# Mutating a helical minibinder against a GSKIP domain-containing protein

The target was a GSKIP domain-containing protein from Zophobas morio, possibly a single domain of it: MTEKVLDAENWKLEALAVVKDIENHVKSITVLNGTDQQIYFNLTTIEGNDFCIELSGSGFRVAGKSYNQKSDENEDFFETPYSLLDHVSPSFHKSFGNELLSKLTDLSNKNL

The starting binder had 76 residues: MSEEKLSEEAYEIAIKELEEDLAGYRERRKKIEEKLENEEKMSKKEVAAAYLSLRRTEKSIEYVSRMLEDVIKAYQ

In silico complex, binder last:
Amino acid sequence: MTEKVLDAENWKLEALAVVKDIENHVKSITVLNGTDQQIYFNLTTIEGNDFCIELSGSGFRVAGKSYNQKSDENEDFFETPYSLLDHVSPSFHKSFGNELLSKLTDLSNKNL
Amino acid sequence: MSEEKLSEEAYEIAIKELEEDLAGYRERRKKIEEKLENEEKMSKKEVAAAYLSLRRTEKSIEYVSRMLEDVIKAYQ
């Protein structure tokens, strides 16, 4: 039931929904090409750290610590993009308070 | 030491954003559940996509609800 039930078009639609859900909580997020089994994002956290994220039937996983890096490592799966962000983005919770103010605070706080 | 004024405003905005997110997820869940009331009229592919979306929507509701509770407690 689960192996080939979804296809690349379904994964693309799910990925676009994820983007809409979290785009205000990251610096940037872009959907990459996918397959019948998974799709990828390039994501930059509000801290400015880059990741490549895999979405599949198993959930969300860090596929790489740089853009376009689709390494198949033993990384934990998360059921939501929020729990993944909580793992890789220490300031993620501040993104709910004002995206612009968070970005300005980041420039002031960590720059020098 | 007192709480920063910016912090309090950020908390209030965060609460409103989280409440809006929850309302959107609950509406999404409702629409998926309505679709699944007629599951027998759907293809196997459509059913699987609906159950996947439903599971993720329910997990997102759980996560965002807990985050909202945590933000409210921290604001108090």

The site had two chemical characters. Target Asp7, Glu14, Asp21 and Glu79 offered negative charge, while target Trp11, Tyr82, Phe92 and Phe96 offered aromatic surface. The binder laid two helices across it, with helix 2 making most of the contacts.

All structures and changes in binding were predicted, not measured. Each trial mutated the baseline, meaning the best design so far, and was compared with it.

## Trial 1: Ser60→Asp and Met67→Phe

With Ser60→Asp and Met67→Phe, both in helix 2, predicted affinity fell. Ser60 had grazed target Thr80 and Tyr82, and Met67 had rested against target Phe92 and Phe96. The variant could not be placed reliably. A partly buried carboxylate or a rigid ring might have fitted poorly, but neither mutation was tested alone.

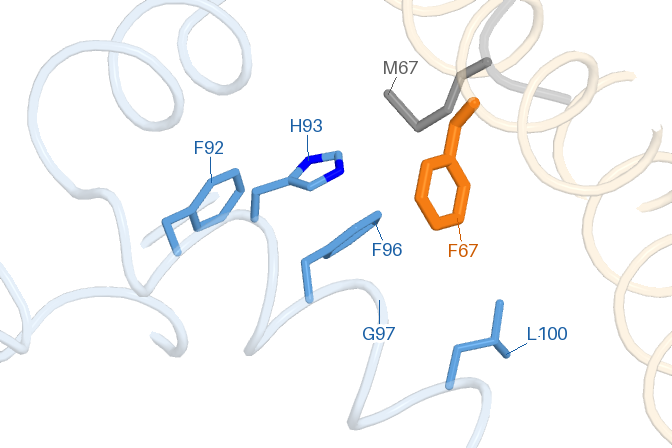
Met67→Phe near target Phe92 and Phe96, with the old side chain gray, the new one orange and target residues blue. Throughout, dashed lines are the polar contacts of just the one model drawn; the text counts only contacts that most of the models share.

## Trial 2: Ile13→Val, Tyr25→Arg and Tyr63→Phe

Together, Ile13→Val, Tyr25→Arg and Tyr63→Phe were predicted to diminish binding. In helix 1, Ile13 had lacked a steady partner, while Tyr25 had packed against and hydrogen-bonded to target Asp21 and Tyr82. Tyr63, in helix 2, had lain against target Tyr82 and Ser83. Losing either tyrosine could have mattered, though no dependable pose emerged to show how.

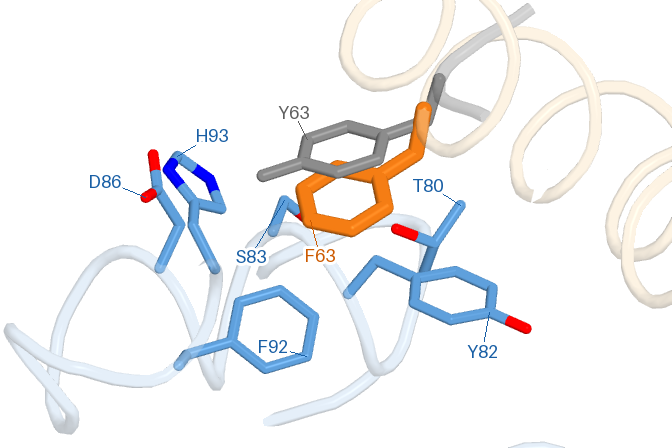
Tyr63→Phe near target Tyr82 and Ser83, with the variant laid onto the earlier design's pose.

## Trial 3: Lys44→Leu and Val64→Met

Lys44→Leu and Val64→Met, both in helix 2, raised predicted affinity sharply and became the baseline. Position 44 only brushed target Val5 with either side chain. Met64 kept valine's contact with target Tyr82 and also reached target Phe96. Elsewhere, binder Ala48, Arg56 and Ser60 gained packing against target Thr2, Val18 and Tyr82, respectively. The longer, flexible methionine may have seated the helix better, although the gain belonged to the pair.

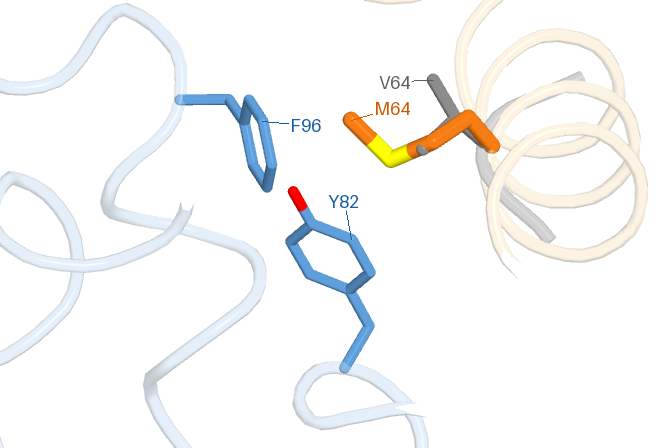
Val64→Met beside target Tyr82 and Phe96.

## Trial 4: Lys59→Arg

After Lys59→Arg in helix 2, predicted affinity fell. Both side chains lay against target Glu79 and formed a salt bridge with it, so the contacts did not explain the preference for lysine.

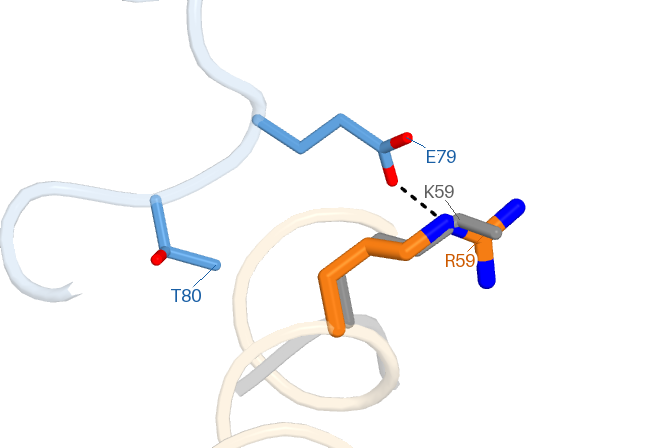
Lys59→Arg beside target Glu79 and Thr80.

## Trial 5: Ala14→Leu, Tyr25→His and Tyr63→Trp

The combination of Ala14→Leu, Tyr25→His and Tyr63→Trp was predicted to boost binding and was carried forward. In helix 1, Leu14 touched target Phe96 as alanine had, while His25 kept the packing and hydrogen bond with target Tyr82 but let go of target Asp21.

In the previous baseline, Tyr63 had covered target Tyr82, Asp86 and Phe92. Trp63 extended that packing to target Ser83, His93 and Phe96, retaining a hydrogen bond to Asp86 and losing one to His93. The broader indole was a plausible contributor, though this trial could not separate the mutations.

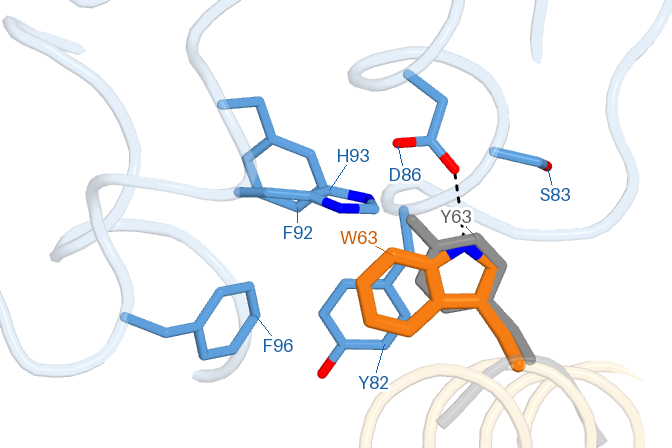
Tyr63→Trp among target Tyr82, Asp86, Phe92 and Phe96.

## Trial 6: Leu6→Phe, Arg56→Ala and Lys59→Arg

Leu6→Phe, Arg56→Ala and Lys59→Arg sent predicted affinity down steeply, leaving no trustworthy pose. Binder Leu6, in a loop, had made no steady contact. Arg56, in helix 2, had formed salt bridges with target Glu14 and Asp21 and packed against target Glu14, Val18 and Phe60. Alanine lacks both that charge and that reach, which probably added to the cost already seen for Arg59.

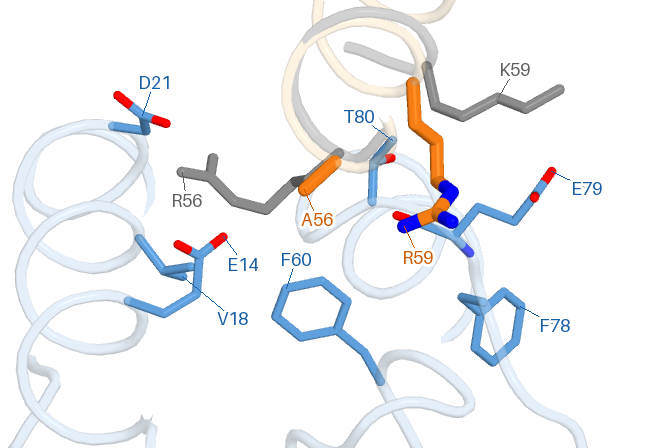
Arg56→Ala and Lys59→Arg near target Glu14, Asp21 and Glu79, with the variant laid onto the earlier design's pose.

## Trial 7: Ala10→Ser and Ala49→Thr

Ala10→Ser in helix 1 and Ala49→Thr in helix 2 were predicted to diminish binding greatly. Ser10 grazed target Leu100, where alanine had no steady contact. Thr49 kept a faint contact with target Leu6 and added another with target Asn10. Meanwhile, binder Ile13 lost its packing against target Leu100. Both replacements favor helices less than alanine does, which may have mattered, since the contact changes seemed small for such a loss.

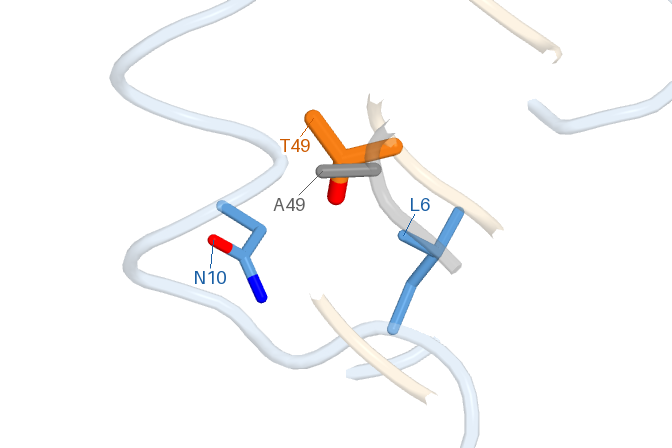
Ala49→Thr beside target Leu6 and Asn10.

## Trial 8: Trp63→Tyr

With the reversion Trp63→Tyr, predicted affinity fell. Tyrosine still packed against target Tyr82 and Asp86 and hydrogen-bonded to the latter, but gave up target Ser83, Phe92, His93 and Phe96. This isolated tryptophan's advantage, which probably came from covering more of the aromatic patch.

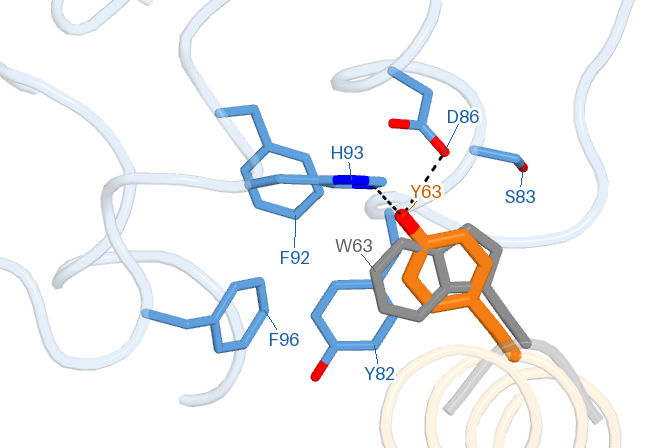
Trp63→Tyr among target Tyr82, Asp86, Phe92 and Phe96.

## Trial 9: Leu52→Trp

Leu52→Trp, in helix 2, brought a large fall in predicted affinity. Tryptophan kept leucine's contacts with target Trp11 and Glu14 and added target Leu6, Leu55 and Gly57. However, binder Ala48 lost target Leu6, and binder Arg56 lost target Val18. The bulky ring apparently gained its contacts at the expense of neighbors a helical turn to either side.

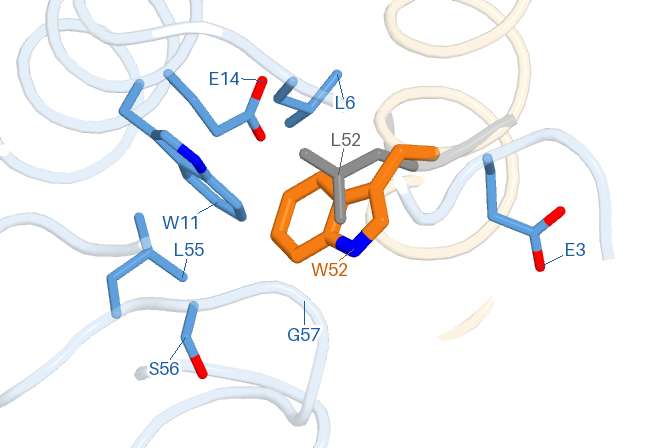
Leu52→Trp near target Leu6, Trp11, Glu14 and Leu55.

## Trial 10: Leu14→Ala

The reversion Leu14→Ala was predicted to boost binding and entered the baseline. Either side chain touched target Phe96, but binder Ile13 now gained target Gly97, while binder Trp63 lost target His93. A methyl group may have let helix 1 settle more comfortably. Trial 5 had therefore probably improved in spite of its leucine.

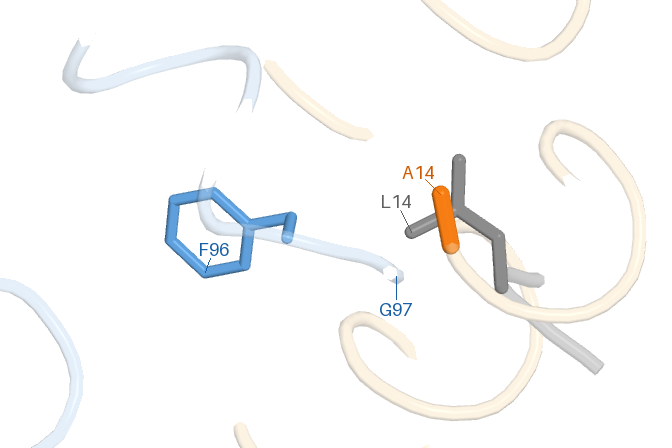
Leu14→Ala beside target Phe96 and Gly97.

## Trial 11: Glu17→Asn and Leu18→Tyr

Glu17→Asn and Leu18→Tyr, in helix 1, left predicted affinity essentially unchanged and were not kept. Both positions still leaned on target Phe96. Position 17's hydrogen bond moved from the backbone of target Gly97 to that of Phe96, and Tyr18 added packing and a hydrogen bond with target Asn98. Other gains included a hydrogen bond from binder Asp21 to target His25, but binder Ile13 and Ala14 lost their former partners. The changes seemed to cancel.

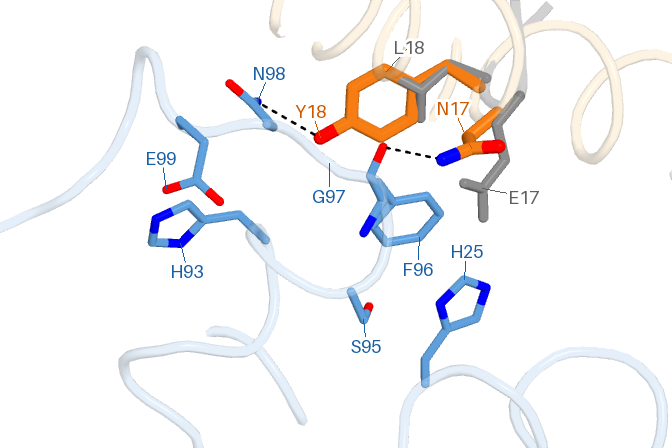
Glu17→Asn and Leu18→Tyr near target Phe96, Gly97 and Asn98.

## Trial 12: Trp63→Tyr

When Trp63→Tyr was repeated with binder Ala14 in place, predicted affinity fell again. Tyrosine hydrogen-bonded to target His93 as well as Asp86, but lost packing against target Asp86, Phe92 and Phe96. The extra hydrogen bond apparently could not replace the indole's surface.

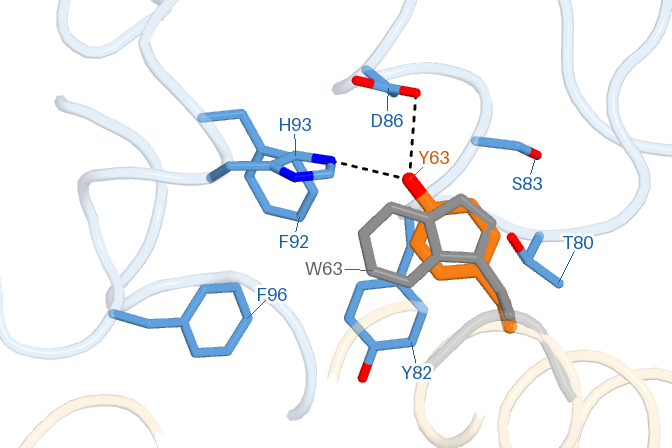
Trp63→Tyr near target Asp86, Phe92, His93 and Phe96.

## Trial 13: Arg56→Leu and Ser60→Glu

Pairing Arg56→Leu with Ser60→Glu was predicted to diminish binding severely. Leu56 lost the salt bridges to target Glu14 and Asp21 and only skimmed the surface. Glu60 kept serine's contact with target Tyr82 and added target Thr80, but put negative charge near target Asp21. Binder Arg55 also lost its bridge to target Glu79. Both mutations plausibly worked against this acidic region.

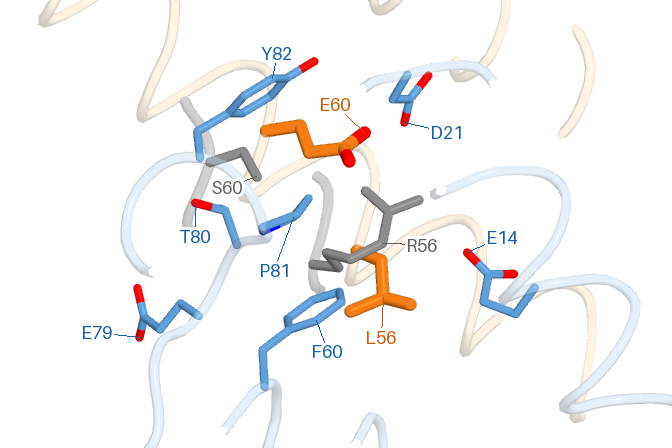
Arg56→Leu and Ser60→Glu near target Glu14, Asp21, Glu79 and Tyr82.

## Trial 14: Ile13→Thr, Leu18→Tyr and Lys45→Glu

With Ile13→Thr, Leu18→Tyr and Lys45→Glu, predicted affinity fell sharply and the binder shifted. Thr13 lost isoleucine's hold on target Gly97 and Leu100, while Tyr18 stayed against target Phe96. In helix 2, Glu45 replaced a salt bridge to target Asp7 with a close like charge. Binder Tyr75 reached target Leu104, but binder Ala14, Ala48 and Leu52 each lost packing. Repulsion and reduced hydrophobic contact could both have contributed.

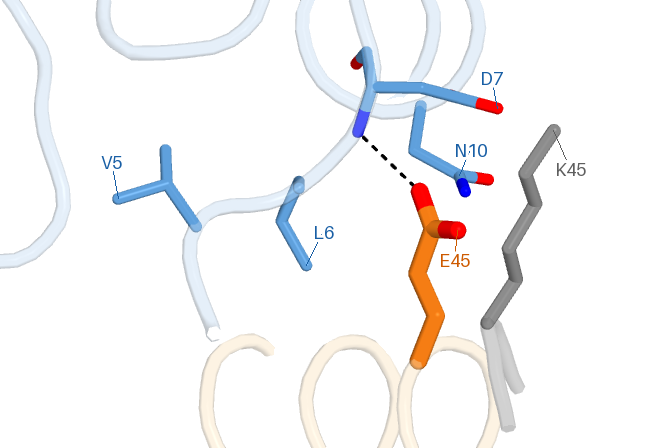
Lys45→Glu beside target Val5 and Asp7.

## Trial 15: Ser2→Pro

Ser2→Pro made no appreciable difference to predicted affinity, so the baseline stood. Neither residue, in the binder's N-terminal loop, made steady contact with the target.

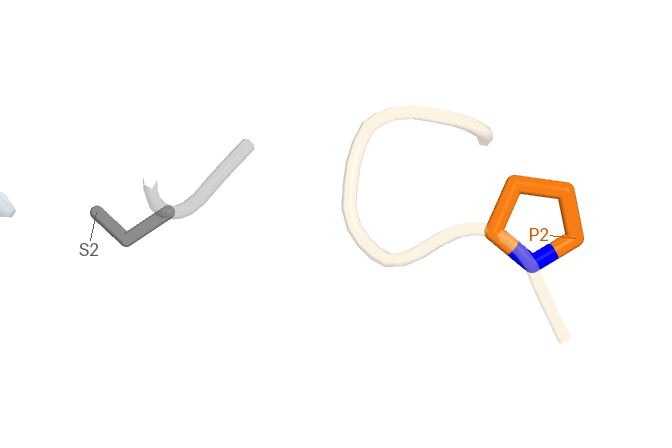
Ser2→Pro, with the old binder laid onto the new pose and no target residue close enough to draw.

## Trial 16: Ile13→Thr, Arg56→Leu and Trp63→Tyr

Combining Ile13→Thr, Arg56→Leu and Trp63→Tyr lowered predicted affinity. Thr13 left target Gly97 and Leu100 and merely brushed Phe96. Leu56 touched target Glu14 but could form no salt bridges, and Tyr63 kept the hydrogen bond to target Asp86 while losing target Phe92 and Phe96. Any of these losses could have counted.

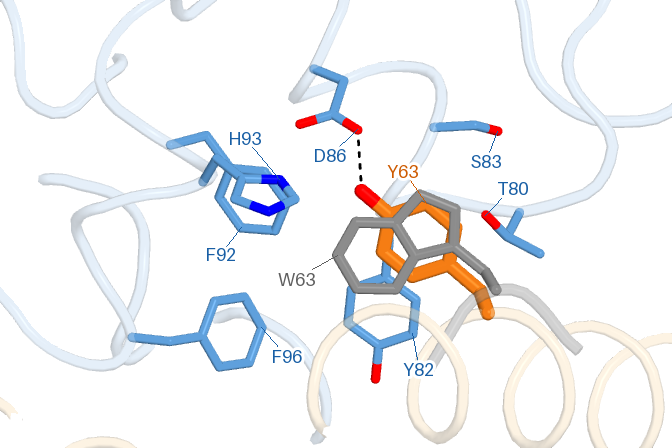
Trp63→Tyr near target Tyr82, Asp86, Phe92 and Phe96.

## The resulting design

The best design came from trial 10. It carried Tyr25→His, Lys44→Leu, Tyr63→Trp and Val64→Met, and its predicted affinity was far above that of the start.

Its sequence was: MSEEKLSEEAYEIAIKELEEDLAGHRERRKKIEEKLENEEKMSLKEVAAAYLSLRRTEKSIEWMSRMLEDVIKAYQ

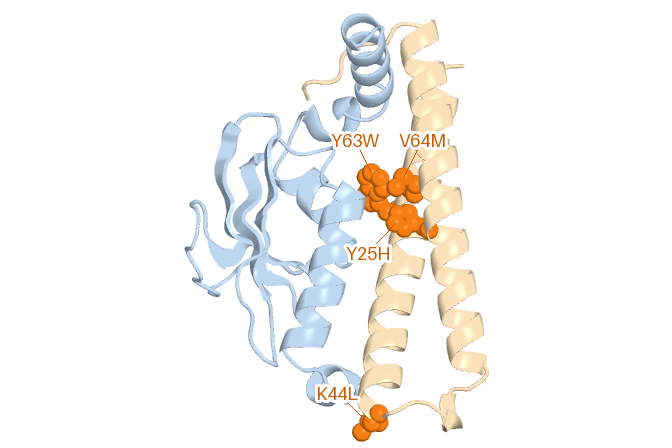
The final complex, with the target pale blue, the binder pale orange and side chains that differ from the start as orange spheres.

## What this target wants from a binder

The predictions favored broad packing over target Tyr82, Phe92 and Phe96. On the binder, single mutations supported tryptophan over tyrosine at 63 and alanine over leucine at 14. Binder Met64 and His25 also met target Tyr82, though neither was tested alone, while binder Ile13, Glu17 and Leu18 covered target Phe96, Gly97 and Leu100.

Opposite the target's acids, the favored design was positive: binder Arg56 paired with target Glu14 and Asp21, Arg28 with target Asp21, Lys45 with target Asp7, and Arg55 and Lys59 with target Glu79.

The predictions disfavored enlarging binder Leu52 to tryptophan or swapping Lys59 for arginine. They also went against combinations that removed binder Arg56, put acids at 45 or 60, or made Ala10 and Ala49 polar. Overall, they favored added bulk only where the neighboring contacts survived it.